# Shaping a nanobody against a cyanobacterial sensory transduction regulator

How can a binder cover oily side chains while accommodating the charged groups beside them? That is the problem at this site on a bacterial sensory transduction regulator from Cyanophyceae, where phenylalanine and leucine lie among arginine, aspartate and glutamate.

Target sequence: MATVQNFDRSVIESYLTNRGLRFQRDDDGDFVVQFPYQEELGCEVILVFCAEGPQEDVYSVRLISNKRIPKEEWERVMSLCNDWNKEKRFPKAFLDIRITAEETLAIIVLEQHLHLKPGVHQDLFDDWTDIMVSGGFQFWMWVHKQHGL

Starting nanobody: QVQLVESGGGVVQTGDSLMLSCTVSGHTSNVKVMGWFRQTPRKQREFVAAIMVSWNVAIYGNSVKGRFTVSRDNAKNMVYLRMNSLKPEDTAVYFCAVSEHLSTNVALEDIYRYWGQGTQVTVSS

Backbone model:
Amino acid sequence: MATVQNFDRSVIESYLTNRGLRFQRDDDGDFVVQFPYQEELGCEVILVFCAEGPQEDVYSVRLISNKRIPKEEWERVMSLCNDWNKEKRFPKAFLDIRITAEETLAIIVLEQHLHLKPGVHQDLFDDWTDIMVSGGFQFWMWVHKQHGL
Amino acid sequence: QVQLVESGGGVVQTGDSLMLSCTVSGHTSNVKVMGWFRQTPRKQREFVAAIMVSWNVAIYGNSVKGRFTVSRDNAKNMVYLRMNSLKPEDTAVYFCAVSEHLSTNVALEDIYRYWGQGTQVTVSS
Repeated sequence: MATVQNFDRSVIESYLTNRGLRFQRDDDGDFVVQFPYQEELGCEVILVFCAEGPQEDVYSVRLISNKRIPKEEWERVMSLCNDWNKEKRFPKAFLDIRITAEETLAIIVLEQHLHLKPGVHQDLFDDWTDIMVSGGFQFWMWVHKQHGL
Repeated sequence: QVQLVESGGGVVQTGDSLMLSCTVSGHTSNVKVMGWFRQTPRKQREFVAAIMVSWNVAIYGNSVKGRFTVSRDNAKNMVYLRMNSLKPEDTAVYFCAVSEHLSTNVALEDIYRYWGQGTQVTVSS
């Protein structure tokens, strides 16, 4: 019988292990699952599952890819992300552009946050996570197949 | 304990379409991946398609992309393989398979615990 429990990284780990997914932990303690190139997506996808915030009580799911967006595509990609965010309830999509003296890097980010300071039931956590991951994959399938990215 | 029964195989002509079905029964609540494989006498078993149930993500083998579609019906515990533009090279015994674990590589036979008996598809010239 599942009960409400405090959110921490063990809740994330339970999601991943119950599904049989192998994962790595990065230096921040985030859970990383890497998918190889998939023709249906046109890219490699990296899933990142995080406990964030000063009290580590904000759960974050992030899908990123190895695809870098060239500058001539930025306006088109930002428009596609806006179309997605207008049409879909989640996850949010945006083009993350980082400019330094040495380089410009632009990648599409799919992410969603859930504030879990009060705690969470594992079944709710699992369902919410499945929905966010499914949505992120839907974004990449959509943009690749219908918009050539 | 999961049982799989394929149906819909048969003899068709080059260019035809055919839909295979797989009925999944037993303890189905833990099913995470539903896949299709095929076997010819002279080749190793080949990955055809799979769907990751929790995320509703379909993955295809290179030889069938654009021609085959995998889908499922949650209410009936069924998975389908719609095969369009069939070629003689598609002639094989087609197997349905199920994994109770997600995987980043659903083409690997080793992740699938339960297998059906197979259904023959023969594509004539």

All structures and binding effects here are computed, and experiments would be needed to confirm them. Numbering runs sequentially along each chain, without an antibody scheme. Each mutation is made in, and compared with, the best design so far, called the reference.

## Round 1: p.Ser54Thr

Binder Ser54, in CDR2, only grazes target Arg19 and Asp130. What does threonine's extra methyl group do?

Result: The modelled interface deteriorates sharply, and no reliable pose emerges. A branched side chain may crowd this spot or disfavor the loop's shape. Serine stays.

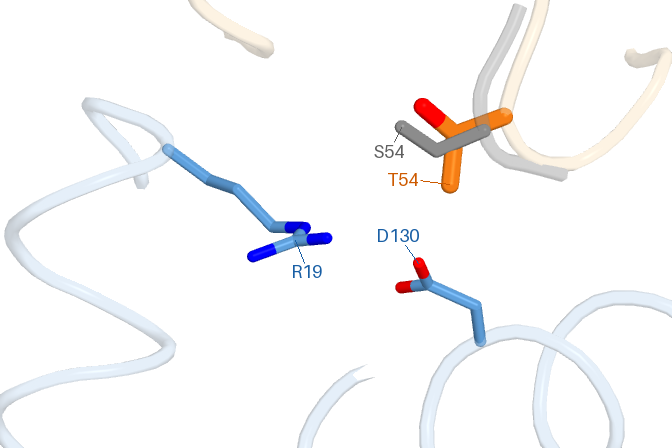
Close-up of p.Ser54Thr, with the old side chain gray, the new one orange, and target Arg19 and Asp130 blue. Dashes in these pictures mark polar contacts in a single prediction; a bond that most other predictions lack is treated as absent in the text.

## Round 2: p.His101Ala

In CDR3, binder His101 rests against target Gly20. What happens when it becomes alanine?

Result: The mutation is predicted to be strongly deleterious and is dropped. The binder cannot be placed with confidence. Glycine has no side chain, so reaching it may take something longer than alanine.

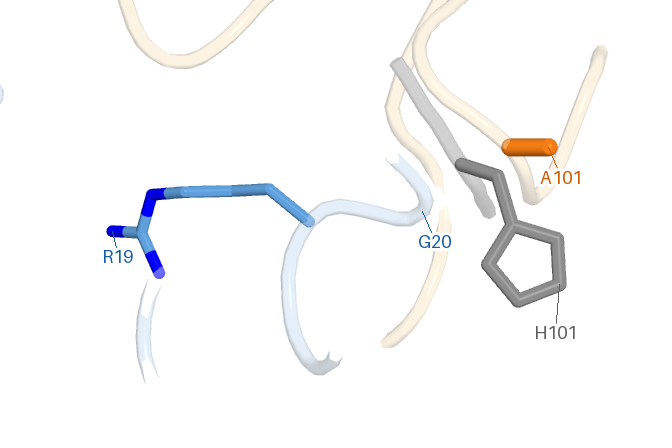
p.His101Ala beside target Arg19 and Gly20.

## Round 3: p.Leu102Asn

Binder Leu102, in CDR3, touches target Arg19 and Leu21 and shares a backbone-to-backbone hydrogen bond with Arg19. How does asparagine compare?

Result: The modelled interface deteriorates severely, leaving the binding mode uncertain. Asparagine is similar in size, but its polar amide probably suits this greasy contact poorly. Leucine stays.

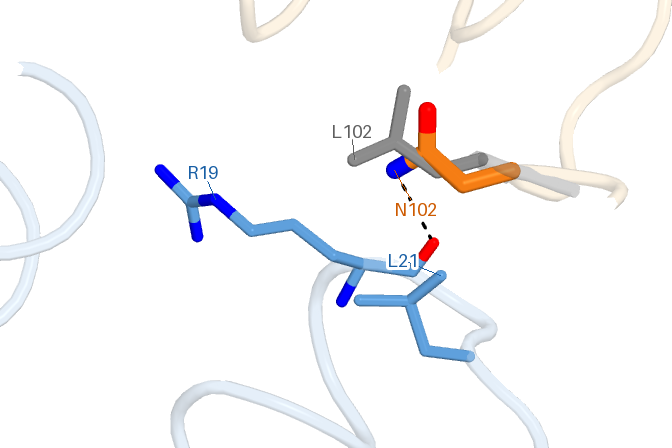
p.Leu102Asn with target Arg19 and Leu21.

## Round 4: p.Asn30Asp

Binder Asn30, in CDR1, makes no consistent contact with the target. Does a negative charge here matter?

Result: The modelled interface improves, and this variant becomes the reference. Asp30 also lacks a steady partner, so contacts do not explain the gain.

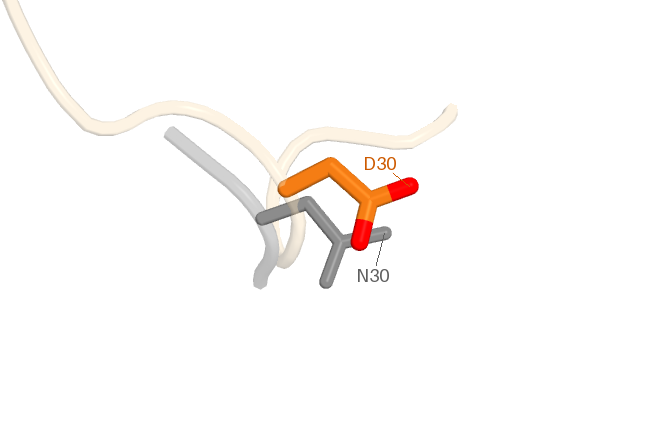
p.Asn30Asp, with no target residue near enough to draw.

## Round 5: p.His101Ala

With Asp30 in place, binder His101 still lies against target Gly20. How does alanine fare in this background?

Result: Again it is predicted to be strongly deleterious, so histidine stays. No dependable pose is found, supporting the idea that the ring provides useful contact or shapes CDR3.

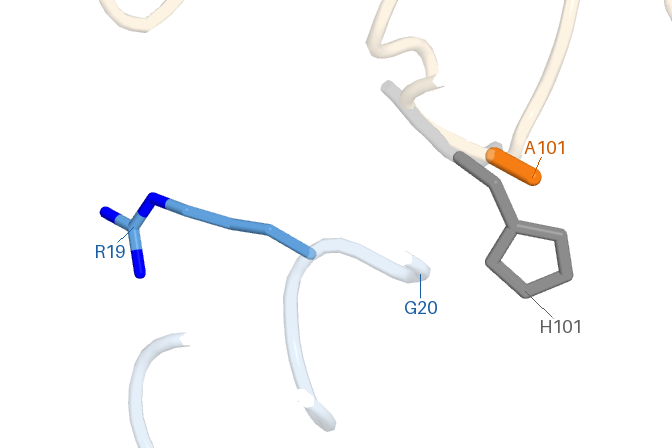
p.His101Ala near target Arg19 and Gly20.

## Round 6: p.Lys32Met

Binder Lys32, in CDR1, lies against target Arg19. What follows from substituting uncharged methionine?

Result: The mutation is predicted to be beneficial and joins Asp30 in the reference. Met32 keeps the Arg19 contact, probably offering a similarly long, flexible chain without repulsion between positive charges.

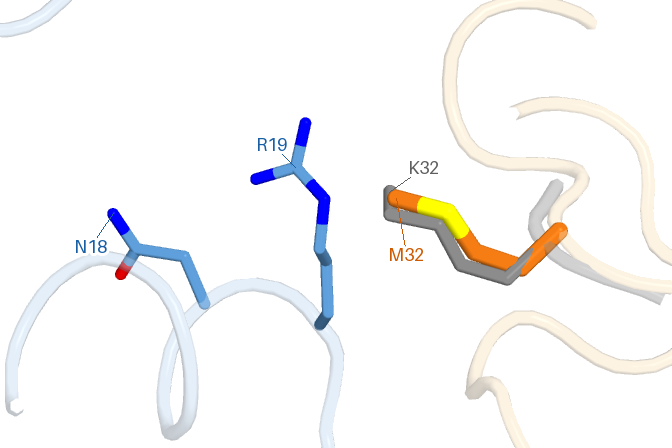
p.Lys32Met beside target Asn18 and Arg19.

## Round 7: p.Leu102Gly

Binder Leu102 contacts target Arg19 and Leu21 and bonds to the Arg19 backbone. What if its side chain is removed?

Result: The modelled interface deteriorates greatly, and the reference stands. Gly102 keeps only the backbone bond. Binder Thr104 gains a hydrogen bond to the target Gln34 backbone, but binder Trp55 loses its bond to target Asp130, and binder His101 leaves target Gly20. Lost packing and a floppier loop are likely causes.

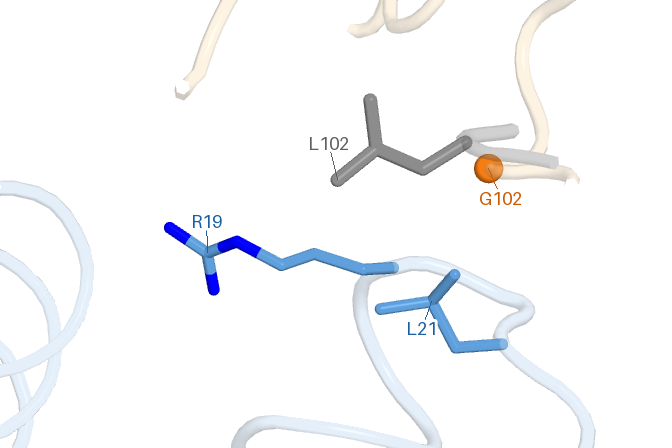
p.Leu102Gly with target Arg19 and Leu21.

## Round 8: p.Ile59Asn

Binder Ile59, in CDR2, leans on target Gln38. How does a polar amide perform here?

Result: The exchange is predicted to be neutral, and isoleucine is kept. Asn59 hydrogen-bonds to target Gln38 and Glu40, but these bonds may merely repay the lost packing and the cost of displacing water.

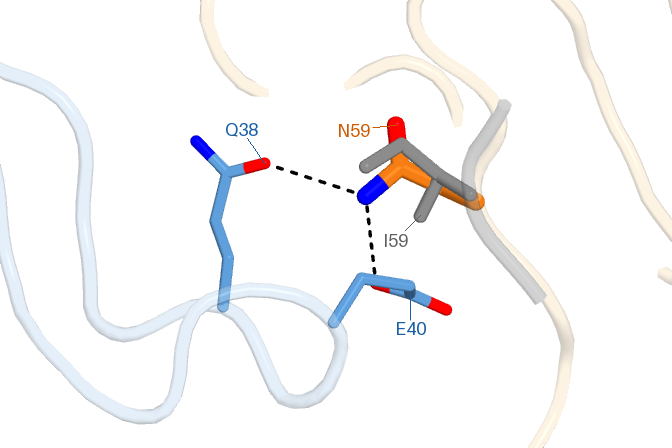
p.Ile59Asn with target Gln38 and Glu40.

## Round 9: p.Thr104Pro

Binder Thr104, in CDR3, sits against target Phe35. What does proline's ring do here?

Result: Proline is predicted to be highly deleterious and is discarded. It still touches Phe35, so contacts offer no explanation. Losing the hydroxyl or restricting the backbone could be responsible.

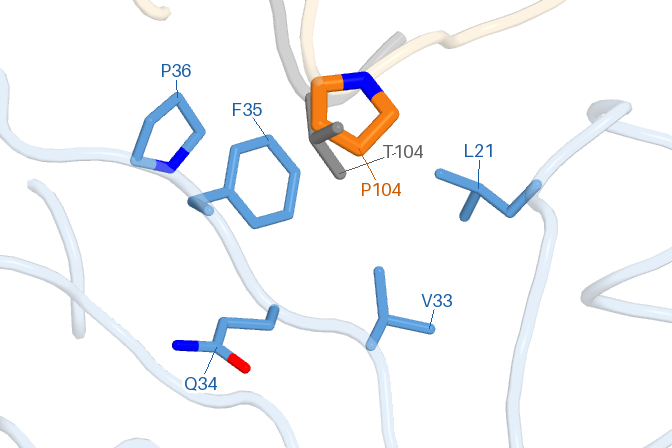
p.Thr104Pro among target Leu21, Val33, Gln34, Phe35 and Pro36.

## Round 10: p.Met52Asp

In the reference, binder Met52 of CDR2 just brushes target Phe35. How is aspartate received?

Result: The modelled interface deteriorates drastically, with no trustworthy placement of the binder. A charge partly shielded from water beside a nonpolar ring is probably costly. Methionine stays.

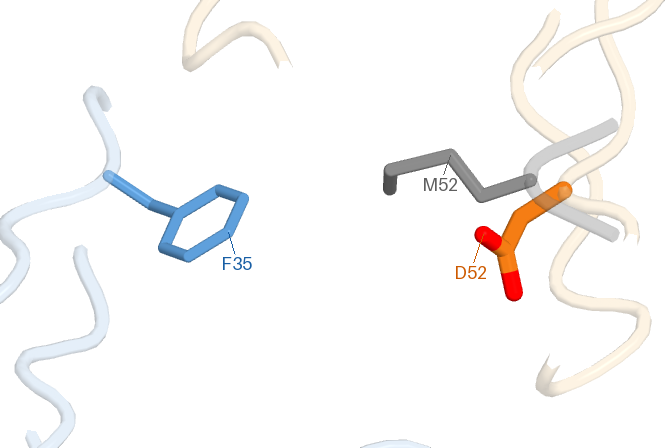
p.Met52Asp laid onto the reference pose, near target Phe35.

## Round 11: p.Thr104Val

Binder Thr104 contacts target Phe35. What happens when valine replaces its hydroxyl with a methyl group?

Result: The mutation is predicted to be strongly deleterious and is not kept. Val104 touches target Phe35 and Pro36 and makes a backbone hydrogen bond to target Gln38. However, binder Trp55 loses its bond to target Asp130, and binder Tyr60 stops packing against target Glu40. Proline and valine both lack the hydroxyl, which may help position the loop.

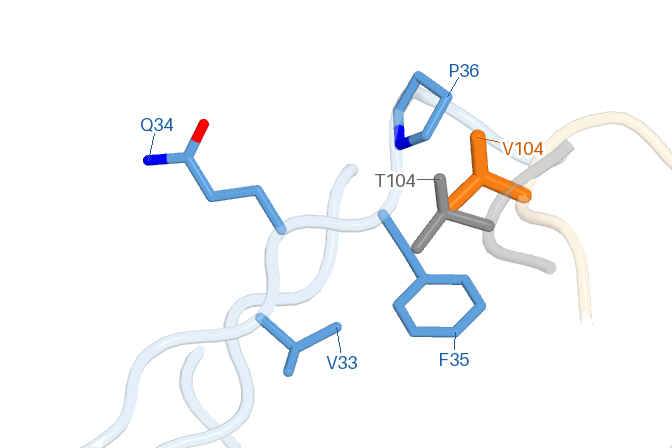
p.Thr104Val with target Val33, Gln34, Phe35 and Pro36.

## Round 12: p.Leu102Val

Binder Leu102 meets target Arg19 and Leu21, with a backbone bond to Arg19. How does a shorter hydrophobic residue fare?

Result: The modelled interface deteriorates, though less than with asparagine or glycine, and leucine remains. Val102 keeps the same partners and bond, suggesting that it has suitable chemistry but fits less snugly.

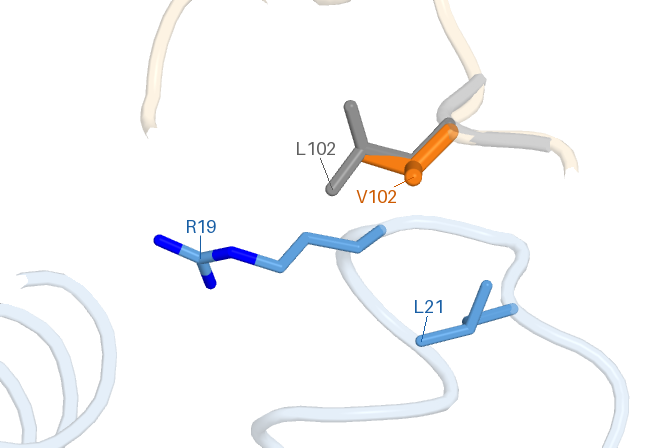
p.Leu102Val beside target Arg19 and Leu21.

## Round 13: p.Ser54Pro

Binder Ser54 has only glancing contact with target Arg19 and Asp130. What does proline bring to CDR2?

Result: The modelled interface improves, and Pro54 joins Asp30 and Met32 in the reference. Its contacts remain marginal and do not explain the gain. Proline may stabilize a loop shape that threonine disfavors, helping to position neighboring binder Trp55.

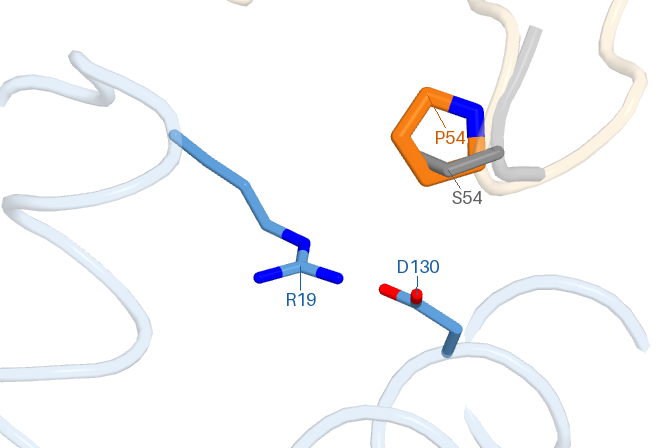
p.Ser54Pro near target Arg19 and Asp130.

## Round 14: p.Leu102Val

Binder Leu102 retains its backbone bond and its contacts with target Arg19 and Leu21. How does valine compare now that Pro54 is present?

Result: Valine is again predicted to be deleterious and is set aside. Its local contacts persist, but binder Trp55 no longer touches target Leu47, hinting that the shorter side chain alters how the binder sits.

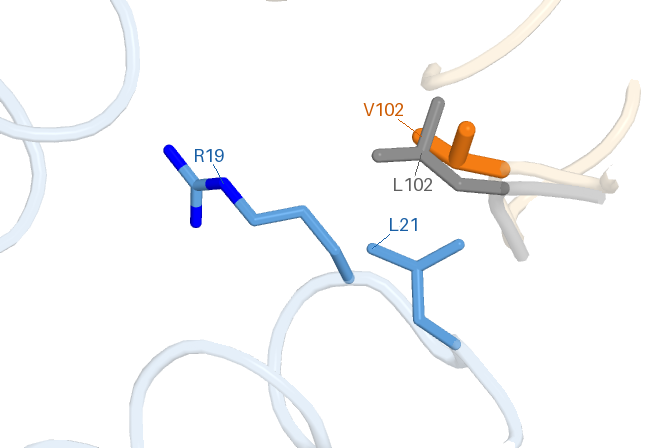
p.Leu102Val with target Arg19 and Leu21.

## Round 15: p.Trp55His

Binder Trp55, in CDR2, nestles among target Leu21, Phe35, Leu47, Asp130, Val133, Ser134 and Phe137. It hydrogen-bonds to target Tyr15 and Asp130 and has a backbone bond to Ser134. What does a smaller aromatic ring do?

Result: The modelled interface deteriorates steeply, and no convincing pose remains. Histidine can form hydrogen bonds but probably cannot fill this largely hydrophobic pocket. Tryptophan stays.

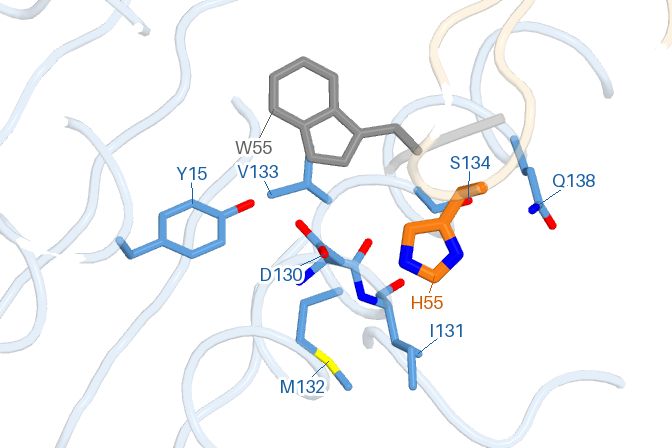
p.Trp55His laid onto the reference pose, with target residues including Tyr15, Asp130, Val133 and Ser134.

## Round 16: p.Ser103Asp

Binder Ser103, in CDR3, lightly touches target Leu21 and Phe35. What does a carboxylate change?

Result: The mutation is predicted to be highly deleterious, so serine remains. Asp103 contacts target Leu21, Arg22 and Phe35, forming a salt bridge with Arg22 and a hydrogen bond to its backbone. Binder Pro54 settles against target Arg19, and binder His101 trades packing against target Gly20 for a bond to its backbone.

Meanwhile, binder Leu102 loses its backbone bond to target Arg19, and binder Trp55 loses contact with target Leu47. The salt bridge may pull CDR3 out of a more favorable arrangement.

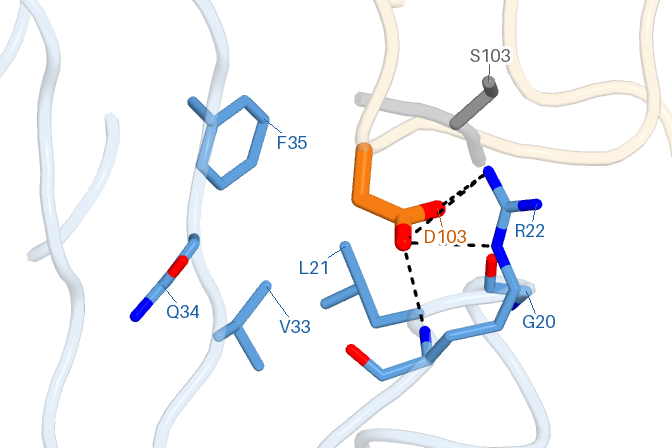
p.Ser103Asp with target residues including Gly20, Leu21, Arg22 and Phe35.

## The design with p.Asn30Asp, p.Lys32Met and p.Ser54Pro

The best design carries these three mutations. Its interface is modelled with confidence and is predicted to be far better than the starting one.

Final sequence: QVQLVESGGGVVQTGDSLMLSCTVSGHTSDVMVMGWFRQTPRKQREFVAAIMVPWNVAIYGNSVKGRFTVSRDNAKNMVYLRMNSLKPEDTAVYFCAVSEHLSTNVALEDIYRYWGQGTQVTVSS

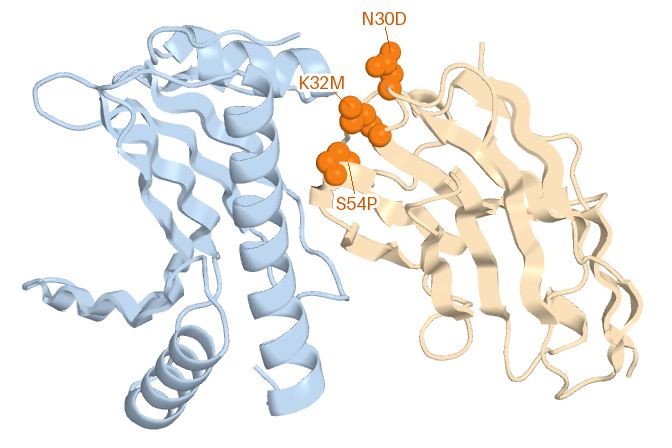
The final complex, with the target pale blue, the binder pale orange and the changed side chains as orange spheres.

## What this target wants from a binder

The predictions favor a large aromatic anchor, binder Trp55, that combines hydrophobic packing with hydrogen bonds. In CDR3, they favor the His101 ring against target Gly20, a full-length Leu102 against target Arg19 and Leu21, and hydroxyl-bearing Thr104 beside target Phe35.

Around this core, they prefer uncharged Met32 next to target Arg19, rigid Pro54 beside the anchor and, for unclear reasons, Asp30. Binder position 59 accepts isoleucine or asparagine.

They disfavor shrinking binder residues 55, 101 or 102, placing asparagine at 102, introducing aspartate at 52 or 103, and using threonine at 54 or proline or valine at 104. Additional contacts bring no predicted benefit in the variants that also disturb those of Trp55 or Leu102.